# Antibody Fv designs against an aldehyde dehydrogenase family protein

The target is an aldehyde dehydrogenase family protein from Petrotogaceae.

Target sequence: MKSFMKYYNEIKSLYQNQLDLTKKLGEIPNVFSRNVSKLLEMIYGEDKIDSKVISGYIEFVPDQEPYFRLKQQLIDFLGEDWENSDLSSIIGKMAKTAYNRYKRIMDDHDRTETFRLS

Starting Fv, numbered sequentially along each chain: VH: EVQLQQSGPGLVKPSQTLSLTCAISGDSVNSDSSVWNWIRQSPSRGLEWLGRTIVANEVTNDYAVSVKSRITINPDTSKNQFSLQLNSVTPEDTAVYYCARANILSINSLIPKKLDVWGQGTMVTVSS VL: QAVVTQPASVSGSPGQSITISCTGTSSNIGKRNSVSWYQQHPGKAPKLIIYEVSKRPSGISYRFSGSKSGNTASLTISGLQAEDEANYYCSSYAKGLSFGGGTKVTVL

Predicted starting complex, target first:
């Protein structure tokens, strides 16, 4: 089975740092989609993937595991790599990381609201 | 059928801002299969790509290095159009300006590399 | 400076075949299938005639064909006709879209 983990390892610290800098729930979907699209551009090359175009094919779904969805155009492009590699697992890890930040901001908002009302 | 209709003034004075608009019919400026471009053409430079706007989860623009400091491209989803502003023009900016759609048709690549629909062109003269 | 290079002009007689070259590098032509060709008649917008090196959009005559060898893409117009007299531009995609300088085709 093909592995793309080396590409994820190159960006994971930057991705985490970008998530840590978010302050609003609405920022998280774009951080996720841009970094997944950059990952795919690193894997396939700029001659196959335009990361700014494909970021719109990548959706963050915080209310249902695995917390992401890809449009069919992107799944079709990925082809056998989608089924026969660790790519879906890597993107799932990235989605879970985004979800953890999403939940942290949500919990901080709730704690702040509770304190203010008490 | 997709059509692009350009509008804007044909004469601009030096140091002023060139402004053009491209109205889209038969497609949407926020289509996930389309990227929107401005190109210009002069006898001295031939066809010159100026920049593009991509309307996805957020608006992303890419501009040619030669005009990057002076150019702005803005999509307008409510009017289904996109615009070009080029600041501080000189006579060297005299050209026919085109808007064009780049479309993704290849299943082996997701790159908007073909310009399949063009506006009619707008001759812009920069002169005092 | 153009990223890809075309001859300034090519001429041919009716019924002949002509070929227009578009030369770049390994990074923008050799390793990629991103070359497109545009036809432009005087006073008109460019029209896409070939994309992905050799594919024709719907409505484009089979007399137009494209190919690539090494770092050079080629447009061939067979059965040359008077209406083929126009300027022809190649484009490549590498970190953005670039056009060649154009080739004026004259039908003798």

All structures and outcomes described here are computed predictions, and no binding was measured.

## Heavy L110V

In terms of predicted binding, heavy L110V makes the binder inferior to the starting design. In CDR-H3, L110 packs against target I49, I54, Y57, L74 and F77 and forms backbone hydrogen bonds with target K48 and D50. Valine loses Y57, L74 and the bond to D50, probably because it is too short to fill this hydrophobic patch.

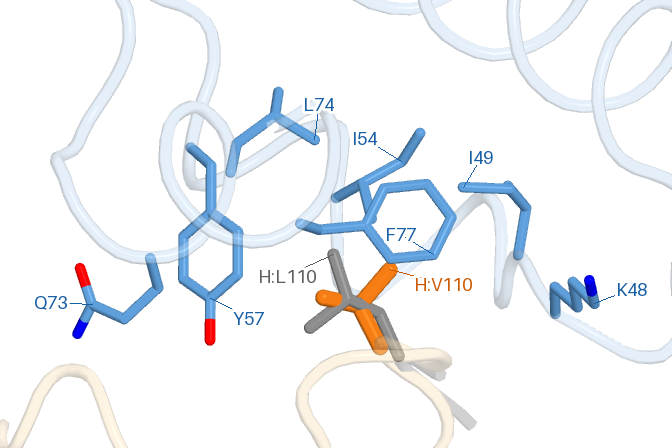
Heavy L110V near target I49, I54, Y57, L74 and F77, with the old side chain gray, the new one orange and target residues blue. Throughout, dashed lines are the polar contacts of just the one model drawn; the text follows the consensus of the predictions, so the two can differ.

## Heavy I111V

With heavy I111V, the model suggests the binder may well bind more avidly. Isoleucine lies along target D47, K48, I49 and D50, and valine keeps the first three contacts. Heavy S109 also gains a hydrogen bond to the target D47 backbone, so the smaller side chain may let CDR-H3 settle better. This design becomes the running best.

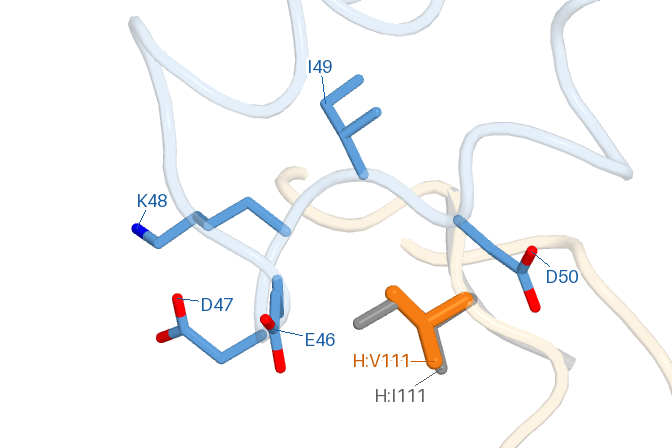
Heavy I111V beside target residues E46 to D50.

## Heavy N57L

Heavy N57L is evaluated for its effect on binding, and the prediction is neutral. This CDR-H2 asparagine only grazes target S55, G56 and I58, whereas leucine rests against target E59. A charged partner presumably offers leucine little hydrophobic reward, and the edit is not kept.

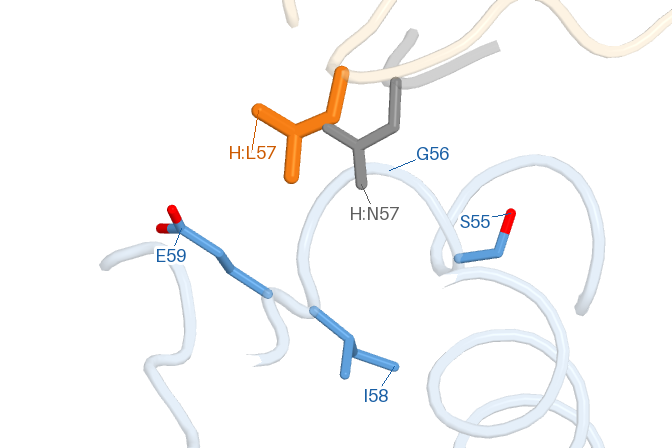
Heavy N57L with target S55, G56, I58 and E59.

## Heavy A56F

After heavy A56F, the binder is expected to hold the target about as tightly as the running best does. Alanine in CDR-H2 just brushes target G56, while the phenylalanine ring covers target V53, G56 and Y57. The extra contact brings no evident gain, and alanine stays.

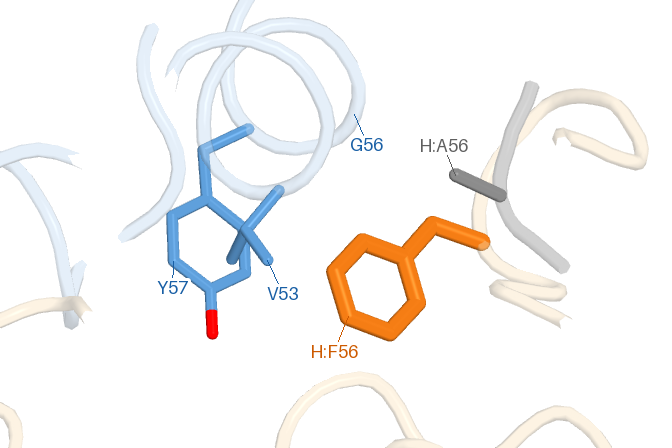
Heavy A56F with target V53, G56 and Y57.

## Heavy K113P + light K95L

Heavy K113P + light K95L gives a binder predicted to bind far more weakly than the running best. Heavy K113 and light K95 make only marginal contact with target D47 and E46, respectively, and the variant cannot be placed reliably on the target. Removing two positive charges near acidic residues could be responsible, as could proline distorting CDR-H3. Both lysines are retained.

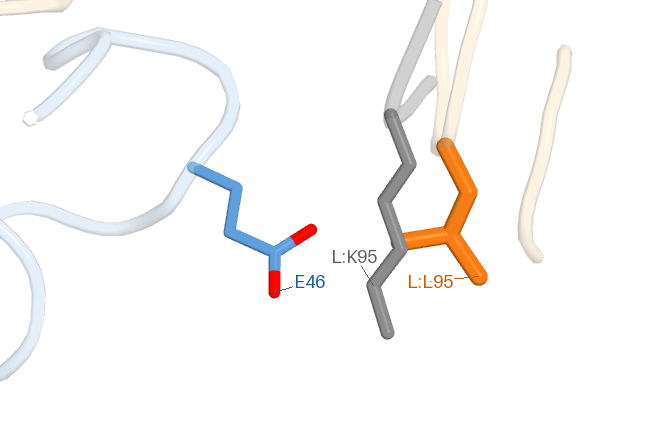
Light K95L near target E46, with the variant laid onto the earlier design's pose.

## Heavy R52K

Heavy R52K presumably leaves the binder inferior to the running best in modelled binding. Both side chains form a salt bridge from CDR-H2 to target D50, and heavy A56 and N57 even gain contacts with target G56. The contacts do not explain the decline, although arginine's broader charged group may engage the carboxylate better. Arginine stays.

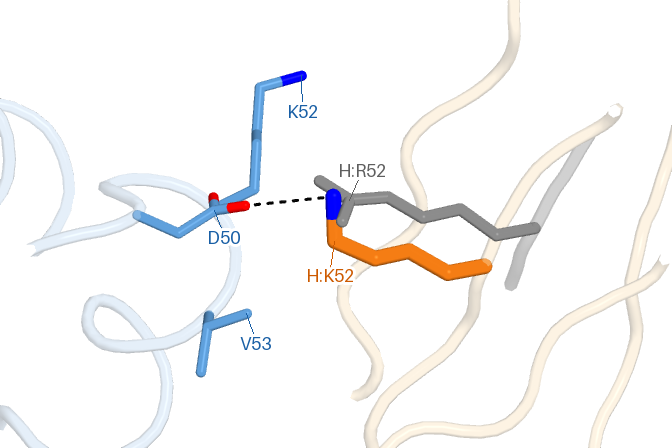
Heavy R52K with target D50, K52 and V53.

## Heavy P112V + light K95F

With heavy P112V + light K95F, the binder is predicted to bind much less avidly. Heavy P112 sits against target D50 and V53, which valine scarcely reaches, and heavy S109 loses its bond to target D47. Light residue 95 remains in faint contact with target E46. Losing proline's rigidity may unsettle CDR-H3, but the lost lysine could also contribute. Neither edit is kept.

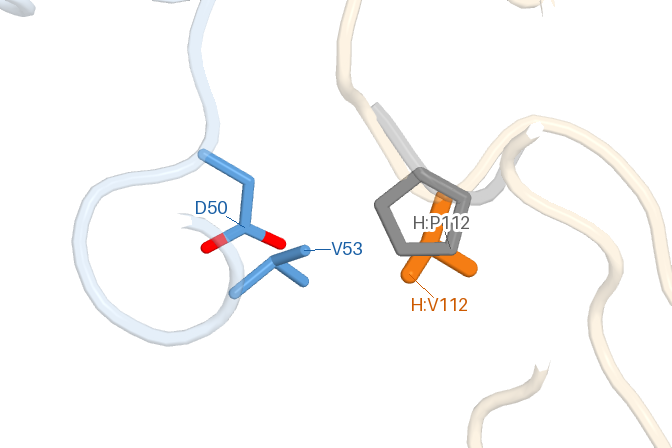
Heavy P112V with target D50 and V53.

## Heavy E58N

For heavy E58N, the computed call on binding is neutral. The CDR-H2 glutamate hardly meets target N30, while asparagine forms a hydrogen bond with it. Such a bond may merely replace one to water, and the running best is unchanged.

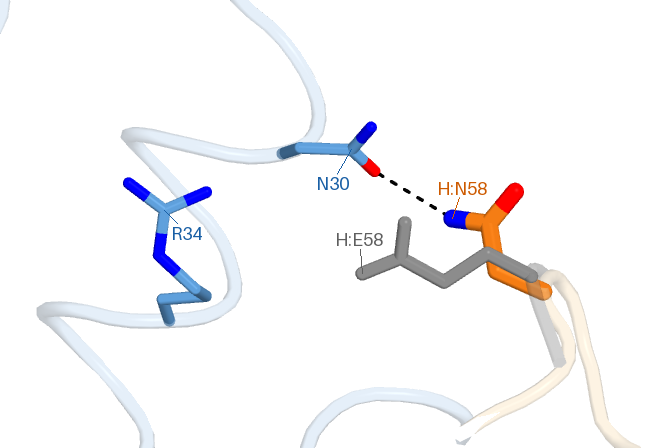
Heavy E58N with target N30 and R34.

## Heavy E58I

After heavy E58I, the modelled hold on the target is about as tight as that of the running best. Isoleucine packs against target N30, which glutamate only skims. Acidic, neutral polar and hydrophobic side chains thus fare alike, suggesting a tolerant position in this background. Glutamate remains.

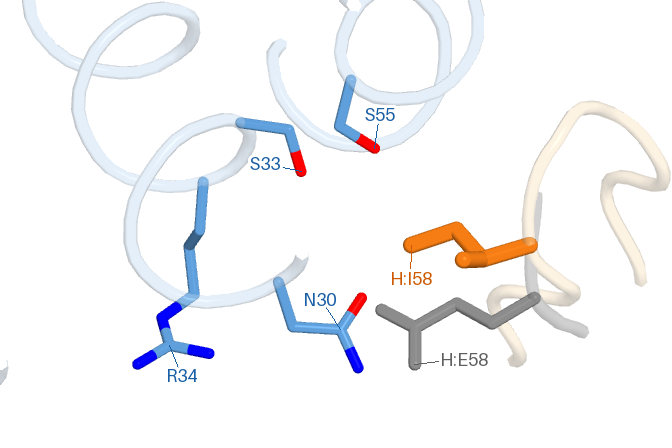
Heavy E58I with target N30, S33, R34 and S55.

## Heavy I107K

Heavy I107K yields a binder predicted to bind more strongly than the running best. The CDR-H3 isoleucine has no consistent target contact, and lysine only brushes target F77. Elsewhere, heavy E58 gains a salt bridge with target R34, and heavy N61 gains a backbone hydrogen bond to target K52 as heavy T60 loses contact with it. The benefit may be indirect, or lysine may better suit an exposed site. The edit is carried forward.

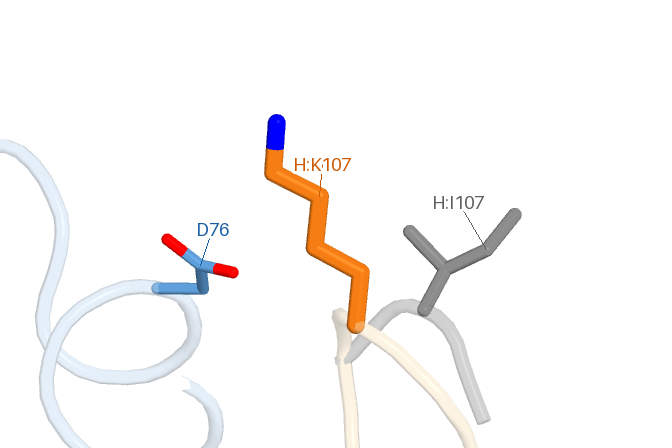
Heavy I107K with target D76.

## Heavy N108E + heavy S109K

In terms of computed binding, heavy N108E + heavy S109K makes the binder inferior to the running best. Residue 108 stays at the fringe of target K48 and F77. At 109, serine's hydrogen bond to the target D47 backbone gives way to packing against target K48, and heavy N61 loses its bond to target K52. The serine bond is a plausible cause, though neither edit is tested alone. Both are discarded.

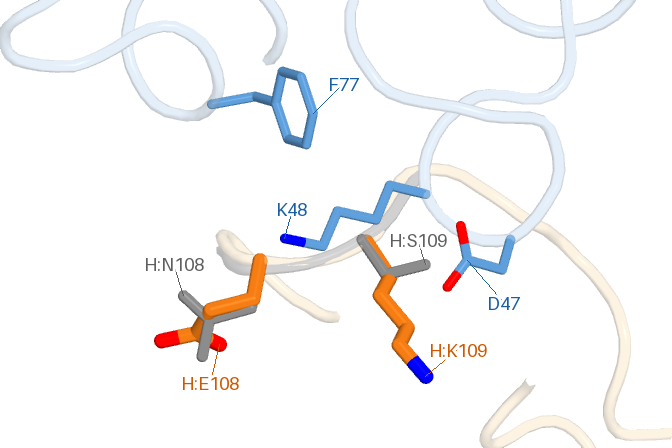
Heavy N108E + heavy S109K with target D47, K48 and F77.

## Heavy I104L + light S34L

With heavy I104L + light S34L, the model indicates that the binder may well bind far more avidly. In CDR-H3, isoleucine's packing on target V53 becomes lighter leucine contact with target V53, Y57 and Q73. In CDR-L1, leucine packs against target D47, which serine barely reaches, and light R32 switches from packing on D47 to a salt bridge with it. A better fit around D47 may contribute, but the credit cannot be divided between the edits. Both enter the running best.

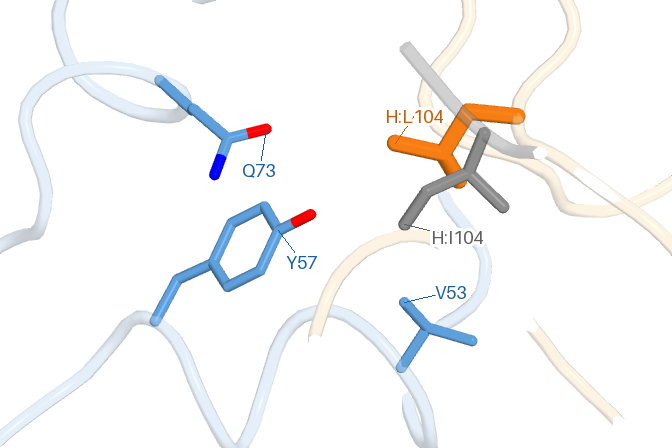
Heavy I104L with target V53, Y57 and Q73.

## Heavy L104S

Heavy L104S is evaluated next, and the predicted effect on binding is strongly unfavorable. Of leucine's light contacts with target V53, Y57 and Q73, serine retains only V53. Heavy V111 also loses contact with target D50, and light R32 loses its salt bridge with target D47. Hydrophobic bulk at 104 seems to support the surrounding interface, so leucine stays.

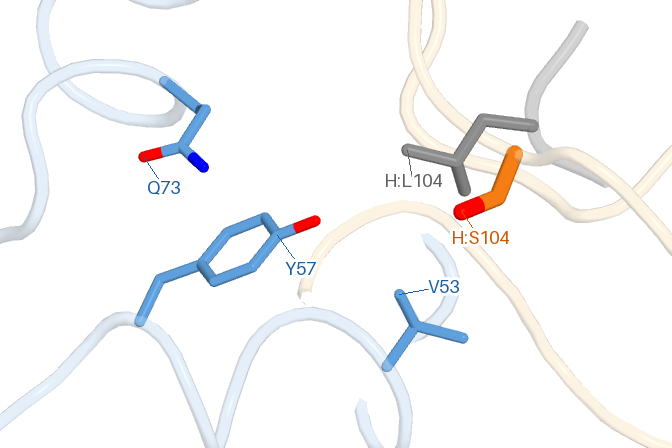
Heavy L104S with target V53, Y57 and Q73.

## Heavy N108W

After heavy N108W, the binder is expected to hold the target far more loosely than the running best does. Asparagine and tryptophan both make only glancing contact with target K48 and F77, so the contacts offer no explanation. The large ring may disfavor the loop shape that presents heavy L110. The edit is dropped.

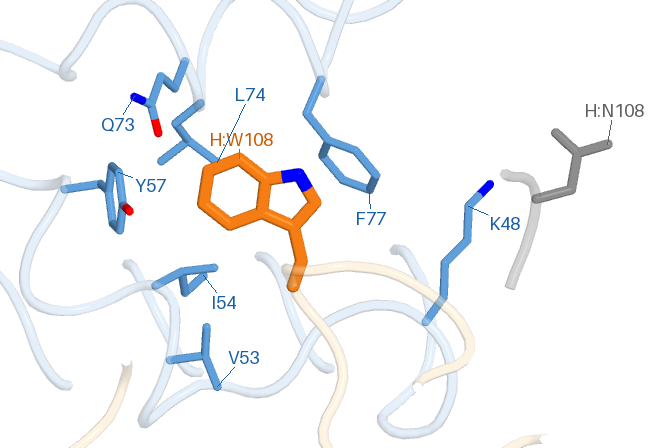
Heavy N108W with target K48, Y57, L74 and F77, with the old binder laid onto the new pose.

## Heavy D32S + heavy V111E

The binder carrying heavy D32S + heavy V111E is predicted to bind much more weakly than the running best. In CDR-H1, serine preserves aspartate's contacts with target Y57 and Q73 but loses the salt bridge with target K71. Glutamate at 111 brings a negative charge close to target D50, where valine packs, and both heavy S109 and light R32 lose their bonds to target D47. Either the missing bridge or charge repulsion could underlie the result. Neither edit is kept.

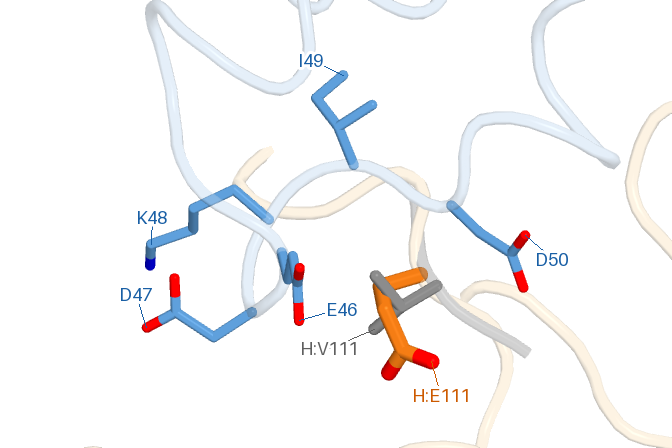
Heavy V111E beside target residues E46 to D50.

## Heavy P112R

In predicted binding, heavy P112R makes the binder far inferior to the running best. Arginine keeps proline's contact with target V53 and adds a hydrogen bond to target Y57, but no longer packs on target D50. Meanwhile, heavy D32 loses its hold on target Y57 and K71. Together with the earlier valine design, this suggests that the site needs proline's compact, rigid ring. Proline stays.

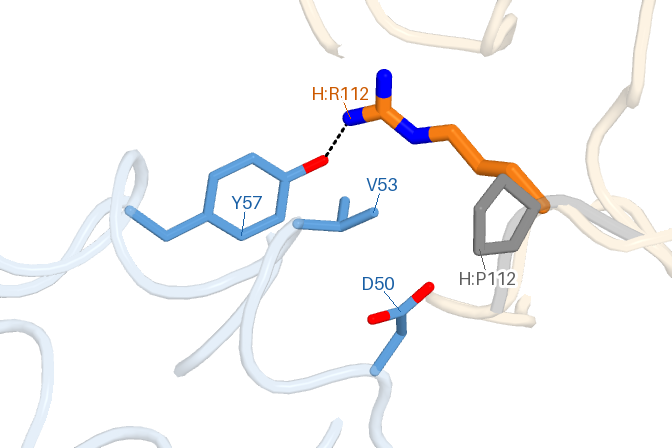
Heavy P112R with target D50, V53 and Y57.

## Heavy I54Y + heavy L110G

With heavy I54Y + heavy L110G, the binder is expected to bind far less avidly, and no dependable pose emerges. In the running best, heavy I54 in CDR-H2 rests on target K52 and V53, and heavy L110 fills the hydrophobic patch. Glycine removes that side chain entirely, a likely cost given the valine result, while tyrosine's share is unknown. Both edits are rejected.

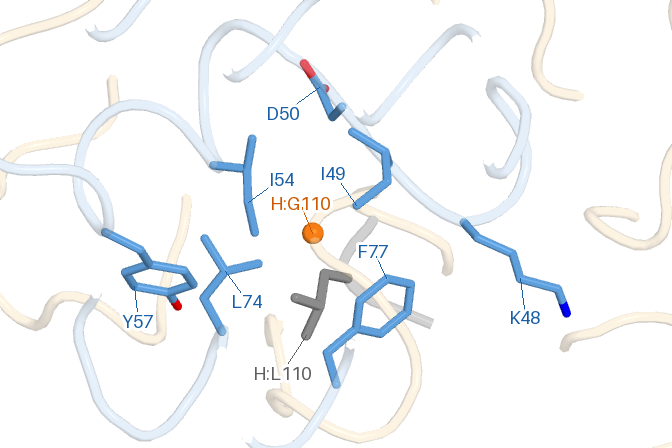
Heavy L110G with target I49, I54, Y57, L74 and F77.

## Overall best design

The overall best carries heavy I104L + heavy I107K + heavy I111V + light S34L. It is predicted to bind far better than the starting design, and its interface is modelled with confidence.

Final sequence: VH: EVQLQQSGPGLVKPSQTLSLTCAISGDSVNSDSSVWNWIRQSPSRGLEWLGRTIVANEVTNDYAVSVKSRITINPDTSKNQFSLQLNSVTPEDTAVYYCARANLLSKNSLVPKKLDVWGQGTMVTVSS VL: QAVVTQPASVSGSPGQSITISCTGTSSNIGKRNLVSWYQQHPGKAPKLIIYEVSKRPSGISYRFSGSKSGNTASLTISGLQAEDEANYYCSSYAKGLSFGGGTKVTVL

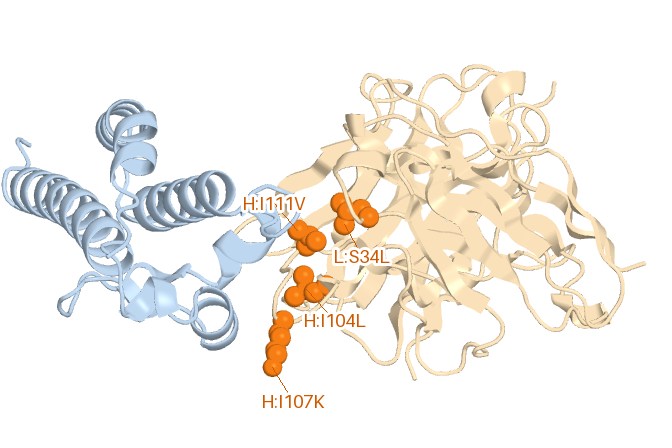
The whole final complex, with the target pale blue, the binder pale orange and side chains that differ from the start as orange spheres.

## What the target wants from a binder

The predictions favor a CDR-H3 that places leucine at heavy 110 against target I49, I54, Y57, L74 and F77, with its backbone bonded to target K48 and D50. Around it they favor valine at heavy 111, proline at 112, hydrophobic bulk at 104 and lysine at 107. The best design also keeps serine at heavy 109, bonded to the target D47 backbone.

Complementary charges surround this core. Heavy R52 pairs with target D50, where arginine is preferred to lysine. Heavy D32 pairs with target K71, heavy D62 with target K52, and light R32 with target D47, against which light L34 also packs, although their individual contributions are not isolated. Heavy 56, 57 and 58 tolerate the edits tried without predicted gain.

The predictions argue against shortening heavy L110, replacing heavy P112, and placing serine at heavy 104 or tryptophan at heavy 108. On the weaker evidence of paired edits, they also discourage an acidic side chain near target D50 and removal of the lysines at heavy 113 and light 95.